# Tuning an antibody against a DUF3764 protein

The target is a DUF3764 domain-containing protein from Rhodospirillales, or possibly one domain of it. The site spans helices, strands and loops, mixing hydrophobic and charged side chains.

Target sequence: MSLTAIITFEISNTYEEWEPGFYAAQPTARKAGIYDLAHGYDPENPNKCMVVVQAPSVEALQEFFNKNVEAVAASGHIIESTLISFYNV

The binder is an antibody Fv with a heavy chain (HC) and a light chain (LC).

Starting design: VH: EVQLQQPGPVLVKPGASVRMSCKASGYTSTYYIMNWVKQSHGKSLEWIGIIESYNRNTKYNQKFKGKATLTVDTSSSTAYMELNSLTSEDSAVYYCTRREFDFLRPALYEYWGQGTSVTVSS VL: DVVLTQTPLSLPVNIGDQASISCKSTKSVLVSPTVSYFDWYLQKPGQSPQLLIYLASKRASGVPDRFSGSGSGTDFTLKISRVEAEDLGVYYCFQYKYTGTFGSGTKLEIK

The two are predicted to dock like this:
């Protein structure tokens, strides 16, 4: 059983600068069972980004963020702006 | 619940070094960023630097480069700061602090040690 | 170098008063069009500092809603709608876009 997480956040750089870091993190995320389903930005507010992932549990996603907080922040992701909504699928 | 435990007051002589600990207890991730802060008696707070527990990267306020050294021992959930070549200007309370972001109900928690008072007497 | 200037340095109040504390930064601490790396802390007598407000306007967990933060970039304000005895102490602003820097503090005390 898994769940879908919709994650929104602000970035301190541009989407073009942020996105390579997101792609570079995908092997590590897949090892944690976290799979990218979609990602993008608000076309009217390009500093506002969205990521949709599949995850095995809420705890697994939280652990992934905790373990990787330095890399996530270094990509431009403003950690404290993060909002997550969870859905069963 | 995270608690940060720091040792009680220490008295040291000028020119010596001191290493102080900051031990986490409770339900804490082993992945964190520990900040260190100085407060001289009756004065404002000064940010010393950070250490990242996972990769051991450090960043220092330039004022404290060469003065302070930050390390971690993840097996004991303890961060350390060493101050060298102590002078009376190093007499202060030193705090460790870390924050955790709860992604479930987005909420920020920040934990502070009670501080270690260092007195450098000539 | 960034300097945070707090006003006032001392703020005598009665219980139940409104209180307002200003902090001005010599450099903008905006990291995006809407996000400032700027926090407010309270240090009660004999205690460690505690976080009140993060990202200029968000209340930390457990902080009552009588505390509010506002401002962006260089000019920030902390307001307390009705001061209670537990609110007494020294308030510090803090920025971390650059090397972390605290303001000089504002002492909230009984008249």
């Amino acid at each position: 059983m898994s769940l879908t997480a919709i994650i929104t956040f602000e970035i301190s750089n541009t989407y073009e600068e942020w996105e390579p870091g997101f792609y570079a993190a995908q092997p590590t995320a897949r090892k944690a069972g976290i799979y990218d389903l979609a990602h993008g930005y608000d076309p009217e507010n390009p500093n506002k980004c969205m990521v949709v992932v599949q995850a095995p549990s809420v705890e697994a996603l939280q652990e992934f963020f905790n373990k990787n907080v330095e890399a996530v922040a270094a990509s431009g992701h403003i950690i404290e702006s993060t909002l997550i909504s969870f859905y069963n699928v | 619940e995270v608690q940060l435990q720091q040792p009680g007051p220490v008295l040291v002589k000028p020119g010596a070094s001191v290493r102080m600990s900051c031990k986490a207890s409770g339900y804490t991730s082993t992945y964190y960023i520990m900040n260190w802060v100085k407060q001289s008696h009756g004065k404002s707070l000064e940010w010393i630097g950070i250490i990242e527990s996972y990769n051991r990267n450090t960043k220092y306020n330039q004022k404290f480069k060469g003065k302070a050294t930050l390390t971690v021992d993840t097996s004991s959930s303890t961060a350390y700061m060493e101050l060298n070549s102590l002078t009376s200007e190093d007499s202060a309370v030193y705090y460790c602090t870390r924050r955790e972001f709860d992604f479930l109900r987005p909420a920020l928690y920040e934990y502070w040690g009670q501080g270690t008072s260092v007195t450098v007497s000539s | 170098d960034v300097v945070l200037t707090q006003t006032p340095l001392s703020l005598p109040v009665n219980i139940g008063d409104q209180a307002s504390i200003s902090c001005k930064s010599t450099k903008s601490v905006l990291v995006s069009p809407t996000v400032s790396y700027f926090d407010w802390y309270l240090q009660k007598p004999g205690q460690s500092p505690q976080l009140l407000i993060y990202l200029a306007s968000k209340r930390a967990s457990g902080v009552p809603d009588r505390f509010s933060g506002s401002g962006s970039g260089t000019d920030f304000t902390l307001k307390i709608s009705r001061v209670e005895a537990e609110d007494l102490g020294v308030y510090y602003c803090f920025q971390y876009k650059y090397t972390g820097t605290f303001g000089s503090g504002t002492k909230l005390e009984i008249k």

Numbering is sequential along each chain, and residues without a chain label belong to the target. Initially, HC CDR1 and CDR2 sit by N66, K67 and E70, HC CDR3 covers I79, I84 and F86, and LC CDR1 meets E10 and I78. Both chains touch E80.

All structures and outcomes here are computed rather than measured, with each effect drawn from a comparison of predicted interfaces. Each mutant is built on and judged against the current lead, the best design so far.

## 1. What do HC Y54A and LC Y54E do?

They are predicted to weaken binding. In the lead, HC Y54 in CDR2 rests on K67, and LC Y54 in the framework rests on E80. The mutant cannot be placed reliably, but alanine plausibly gives up packing, while glutamate may repel E80.

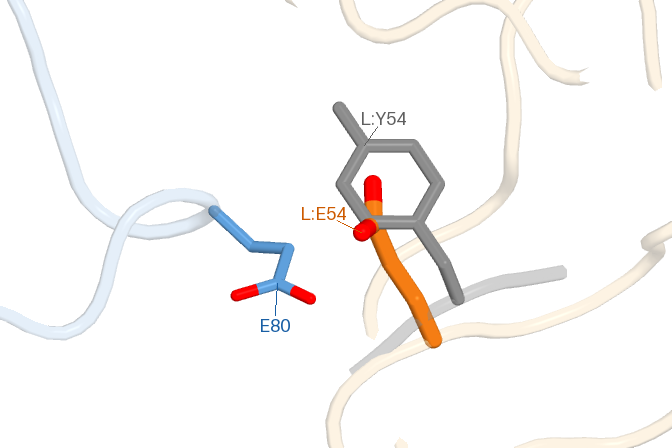
LC Y54E is shown near E80, with the old side chain gray, the new one orange and target residues blue. In every panel, a dashed line is a polar contact in that particular model; the text counts only contacts that most of the models share.

## 2. How do HC Y31N and LC L55Y fare?

This pair is expected to hurt. In CDR1, HC N31 trades packing against N66 and K67 for a hydrogen bond to the K67 backbone. In CDR2, LC Y55 keeps leucine's contact with E80, hydrogen-bonds to it and reaches I78. Losses elsewhere may outweigh these gains: HC N55 and HC N57 stop bonding to E70, and LC V31 leaves I78.

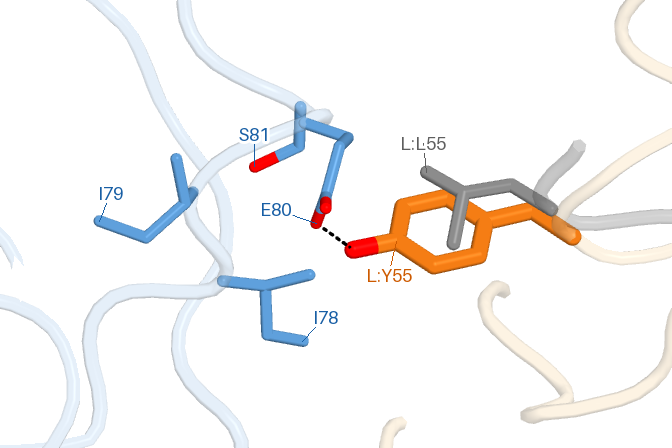
LC L55Y is shown with I78, I79, E80 and S81.

## 3. What about HC Y31F with HC R99H?

The mutant is predicted to be deleterious, and its pose is uncertain. Phenylalanine removes the hydroxyl from a ring lying against N66 and K67. Histidine, shorter than arginine and mostly uncharged, probably cannot maintain the CDR3 salt bridge from HC R99 to E80. Either change could be responsible.

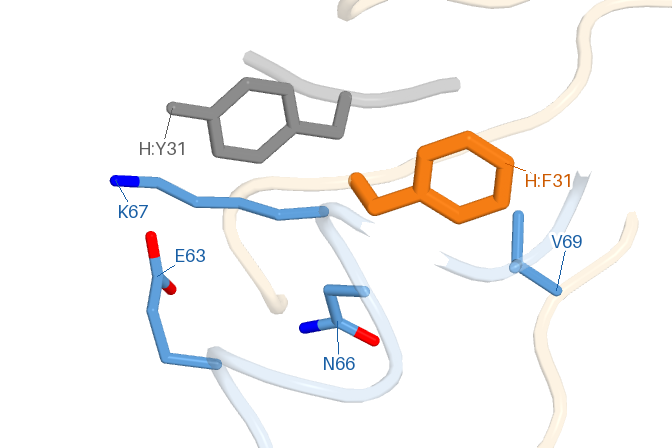
HC Y31F is shown with E63, N66, K67 and V69.

## 4. What happens with HC F103T and HC L108R?

These CDR3 substitutions are predicted to destabilize the complex. HC F103 spans Q62, F65, T82 and I84, whereas threonine reaches only I84. HC R108 adds a salt bridge to its E80 contact and HC F101 picks up F65, but LC Y54 loses E80. The new charge pair apparently cannot make up for the lost packing.

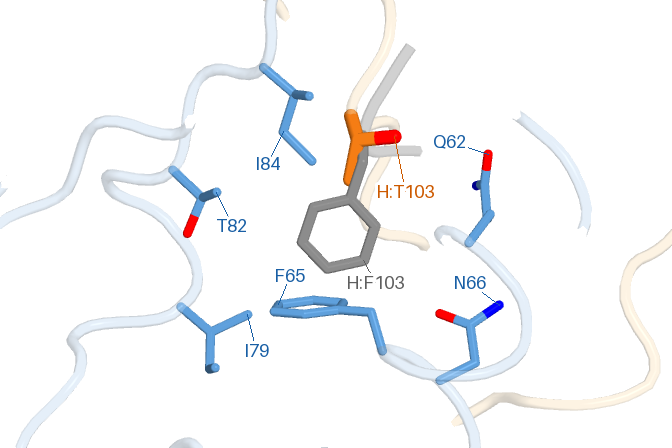
HC F103T is shown with Q62, F65, T82 and I84.

## 5. How do HC I33K and HC F103I compare with the lead?

They are predicted to be neutral, so the lead stays. HC I33 in CDR1 only grazes V69, and lysine finds no lasting partner. HC I103 keeps Q62 and I84, exchanges F65 and T82 for V58, L61 and F86, and bonds to Q62 through its backbone. This patch may accept different hydrophobic shapes, although new hydrogen bonds elsewhere could be compensating.

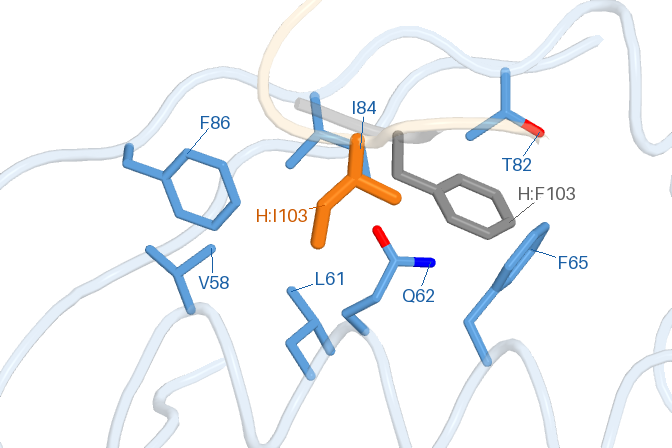
HC F103I is shown among V58, L61, Q62, F65, T82, I84 and F86.

## 6. What follows from LC S32R and LC Y37N?

Binding is predicted to weaken sharply. In CDR1, LC S32 hydrogen-bonds to E10 and LC Y37 lies against I78. No dependable pose emerges for the mutant. Arginine may be too long for serine's place despite its complementary charge, and asparagine offers I78 little hydrophobic surface.

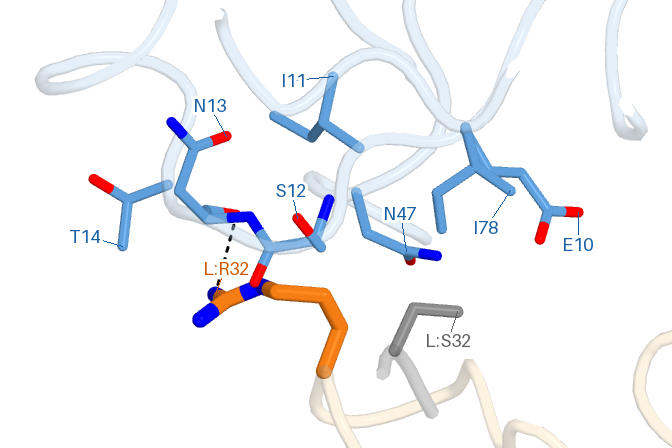
LC S32R is shown with E10, S12, N47 and I78.

## 7. What is the effect of LC T34S and LC Y96R?

The pair is predicted to be beneficial and becomes the current lead. LC S34 preserves threonine's hydrogen bond to E10. In CDR3, LC Y96 hardly reaches E80, but arginine forms a salt bridge with it. That bridge is the likeliest source of the gain, though neither substitution is tested alone. The bonds from HC N55 and HC N57 to E70 disappear, suggesting they are dispensable.

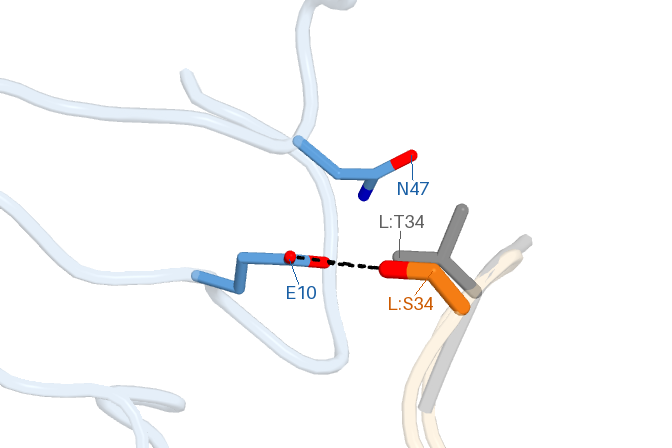
LC T34S is shown beside E10 and N47.

## 8. Where do HC L104I and LC S32Y take the design?

They are expected to hurt. HC I104 keeps F86 and adds V58. LC Y32 settles against S12, N13 and N47 but gives up serine's hydrogen bond to E10. LC S34 also loses its bond to E10, and LC V31 moves from I78 to S12. Extra packing seems a poor exchange for a carboxylate's polar partners.

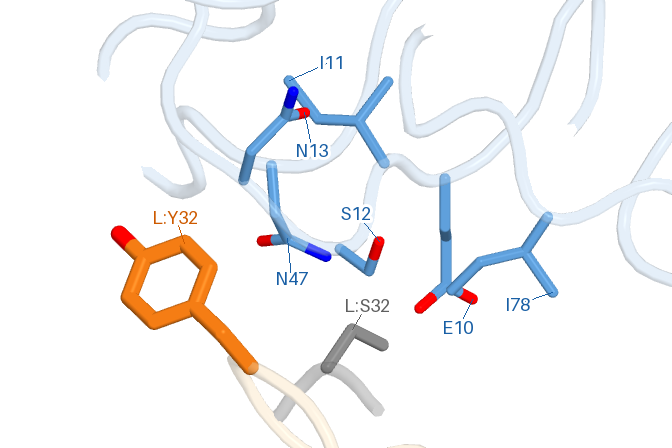
LC S32Y is shown with E10, S12, N13 and N47.

## 9. What do HC D102S and LC Y37F change?

Both together are predicted to be tolerated, with no clear gain, so neither is kept. HC position 102 only brushes Q62 with either side chain. LC F37 meets I78 as tyrosine does, suggesting that the hydroxyl contributes little.

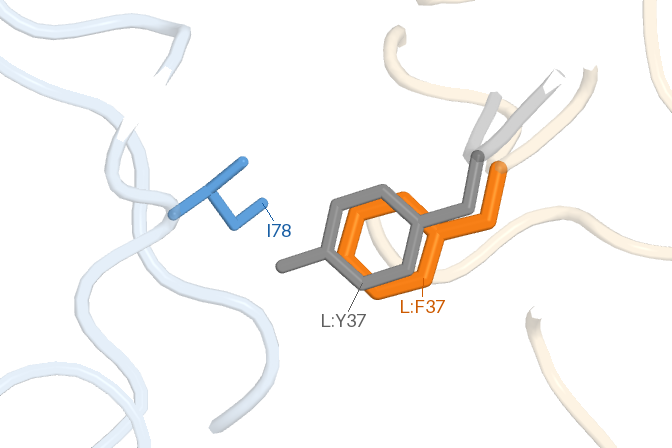
LC Y37F is shown next to I78.

## 10. How does LC V35F with LC G100P turn out?

This mutant is predicted to strengthen binding and takes over as the current lead. LC F35 retains valine's contacts with E10 and I78 and extends to S81, plausibly filling the interface better. LC position 100 in CDR3 makes no persistent target contact before or after. Proline might stiffen that loop, but the contacts cannot show this.

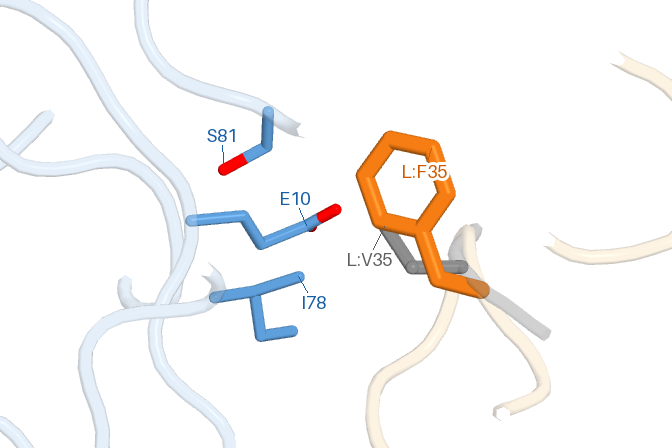
LC V35F is shown with E10, I78 and S81.

## 11. What comes of LC S34I and LC L55G?

They are predicted to be highly damaging. LC I34 still touches E10 but has no hydroxyl to bond with it. LC L55 lies against I78 and E80 in the current lead, and glycine loses both. The polar loss and the packing loss may each contribute.

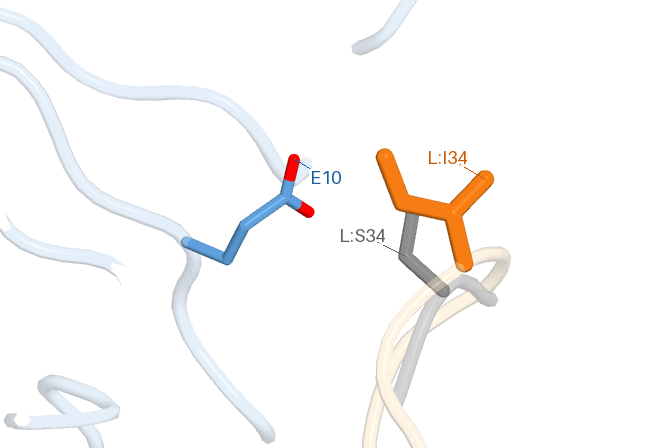
LC S34I is shown beside E10.

## 12. What about HC L104Y and LC L55F?

The complex is predicted to be greatly destabilized. HC L104 normally nestles against V58 and F86, and LC L55 against I78 and E80. Aromatic rings may be too bulky for one or both places, although the mutant's pose is too uncertain to tell.

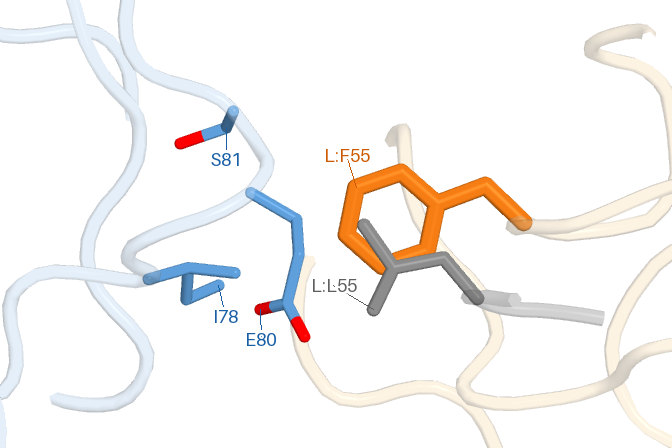
LC L55F is shown with I78, E80 and S81.

## 13. How do LC P33K and LC Y54P fare?

They are expected to hurt badly. LC P33 rests on N47, which lysine scarcely reaches, and LC P54 loses tyrosine's contact with E80. HC F103 gains a backbone hydrogen bond to Q62. These modest changes hardly explain so large a drop; removing one proline and introducing another may also disturb the backbone.

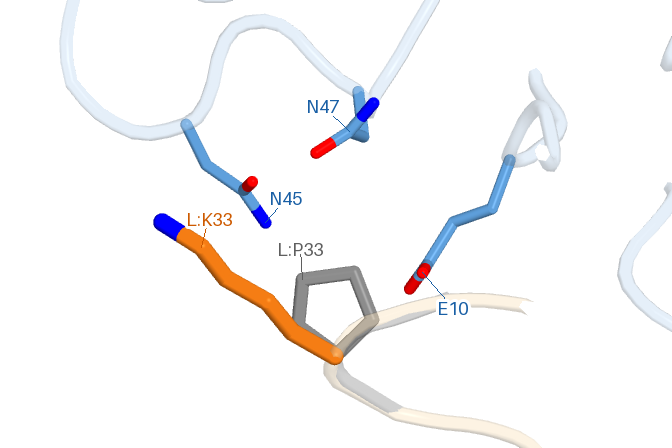
LC P33K is shown with E10, N45 and N47.

## 14. What happens with HC L104H and LC S32I?

The pair is predicted to be strongly deleterious. The more polar HC H104 leaves V58 and F86, while LC I32 replaces a hydrogen bond to E10 with packing against E10 and I78. The binder shifts, losing contacts with E80, L83 and N47, perhaps because two separate footholds change at once.

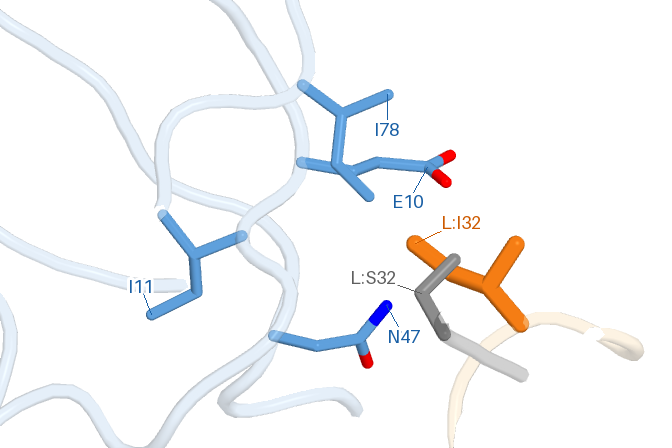
LC S32I is shown with E10, I11, N47 and I78.

## 15. What do HC Y31F and HC P106V do together?

They are predicted to weaken binding greatly. The binder adopts a different pose, with HC position 31 moving from E63, N66 and K67 to V69 and I79. HC V106 loses proline's contact with L83 and only skims Q62. Proline may hold CDR3 in shape, but HC Y31F also appears in mutant 3, so the missing hydroxyl could matter too.

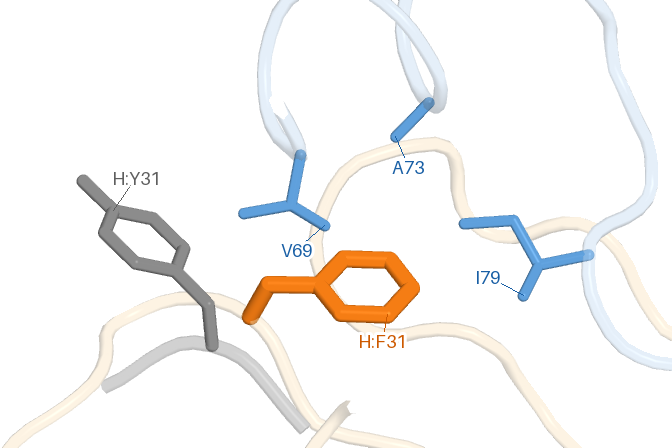
HC Y31F is shown with V69, A73 and I79, with the old binder laid onto the new pose.

## 16. What is the effect of LC F35M and LC R96P?

This mutant is predicted to be severely damaging. LC M35 contacts F86 instead of E10, I78 and S81, and LC P96 loses the salt bridge to E80. The pose shifts, taking HC Y31 off N66 and K67, and HC Y54 off K67. The ring, the charge or both may help orient the binder.

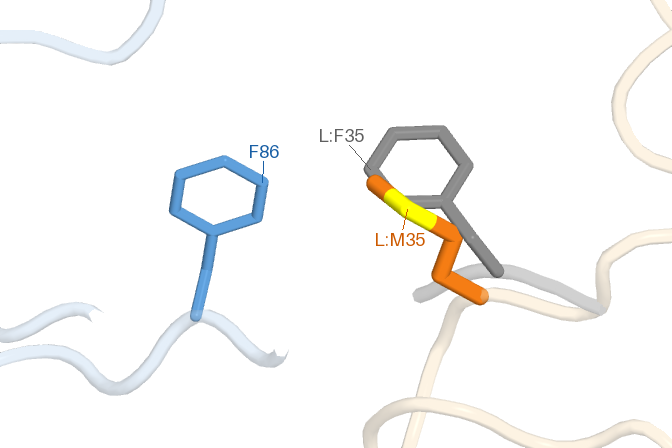
LC F35M is shown with F86, with the old binder laid onto the new pose.

## What this target wants from a binder

The best design is mutant 10, carrying LC T34S, LC V35F, LC Y96R and LC G100P. It is predicted to bind far better than the start, with moderate confidence in the modelled interface.

Final design: VH: EVQLQQPGPVLVKPGASVRMSCKASGYTSTYYIMNWVKQSHGKSLEWIGIIESYNRNTKYNQKFKGKATLTVDTSSSTAYMELNSLTSEDSAVYYCTRREFDFLRPALYEYWGQGTSVTVSS VL: DVVLTQTPLSLPVNIGDQASISCKSTKSVLVSPSFSYFDWYLQKPGQSPQLLIYLASKRASGVPDRFSGSGSGTDFTLKISRVEAEDLGVYYCFQRKYTPTFGSGTKLEIK

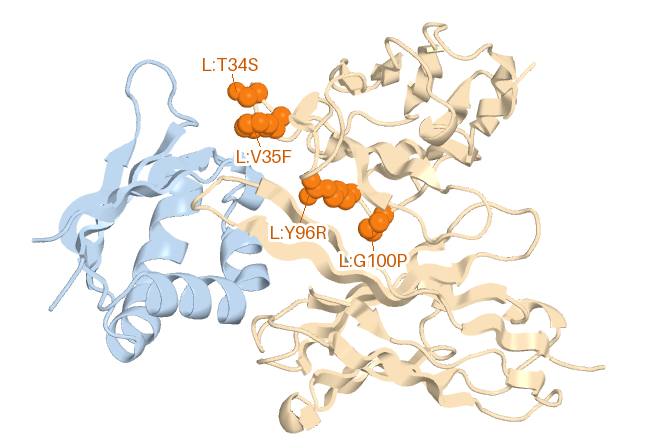
The final complex shows the target in pale blue, the binder in pale orange and side chains that differ from the start as orange spheres.

Because substitutions come in pairs, preferences at single positions are inferences. Around E80, the predictions favor arginines at HC 99 and LC 96, supported by packing from LC Y54 and LC L55. At E10, they favor small hydrogen-bond donors, such as serines at LC 32 and LC 34. Nearby I78 suits aromatic rings at LC 35 and LC 37.

HC CDR3 carries much of the hydrophobic contact. Here the predictions favor a sizeable nonpolar residue at HC 103 against I84, leucine at HC 104 against V58 and F86, and proline at HC 106 against L83. They also favor keeping the tyrosines at HC 31 and HC 54 beside K67.

The predictions disfavor replacing E10's serine partners with bulky or greasy side chains, putting an acid beside E80, swapping the leucines at HC 104 and LC 55 for rings, and stripping away side chains that pack against the site.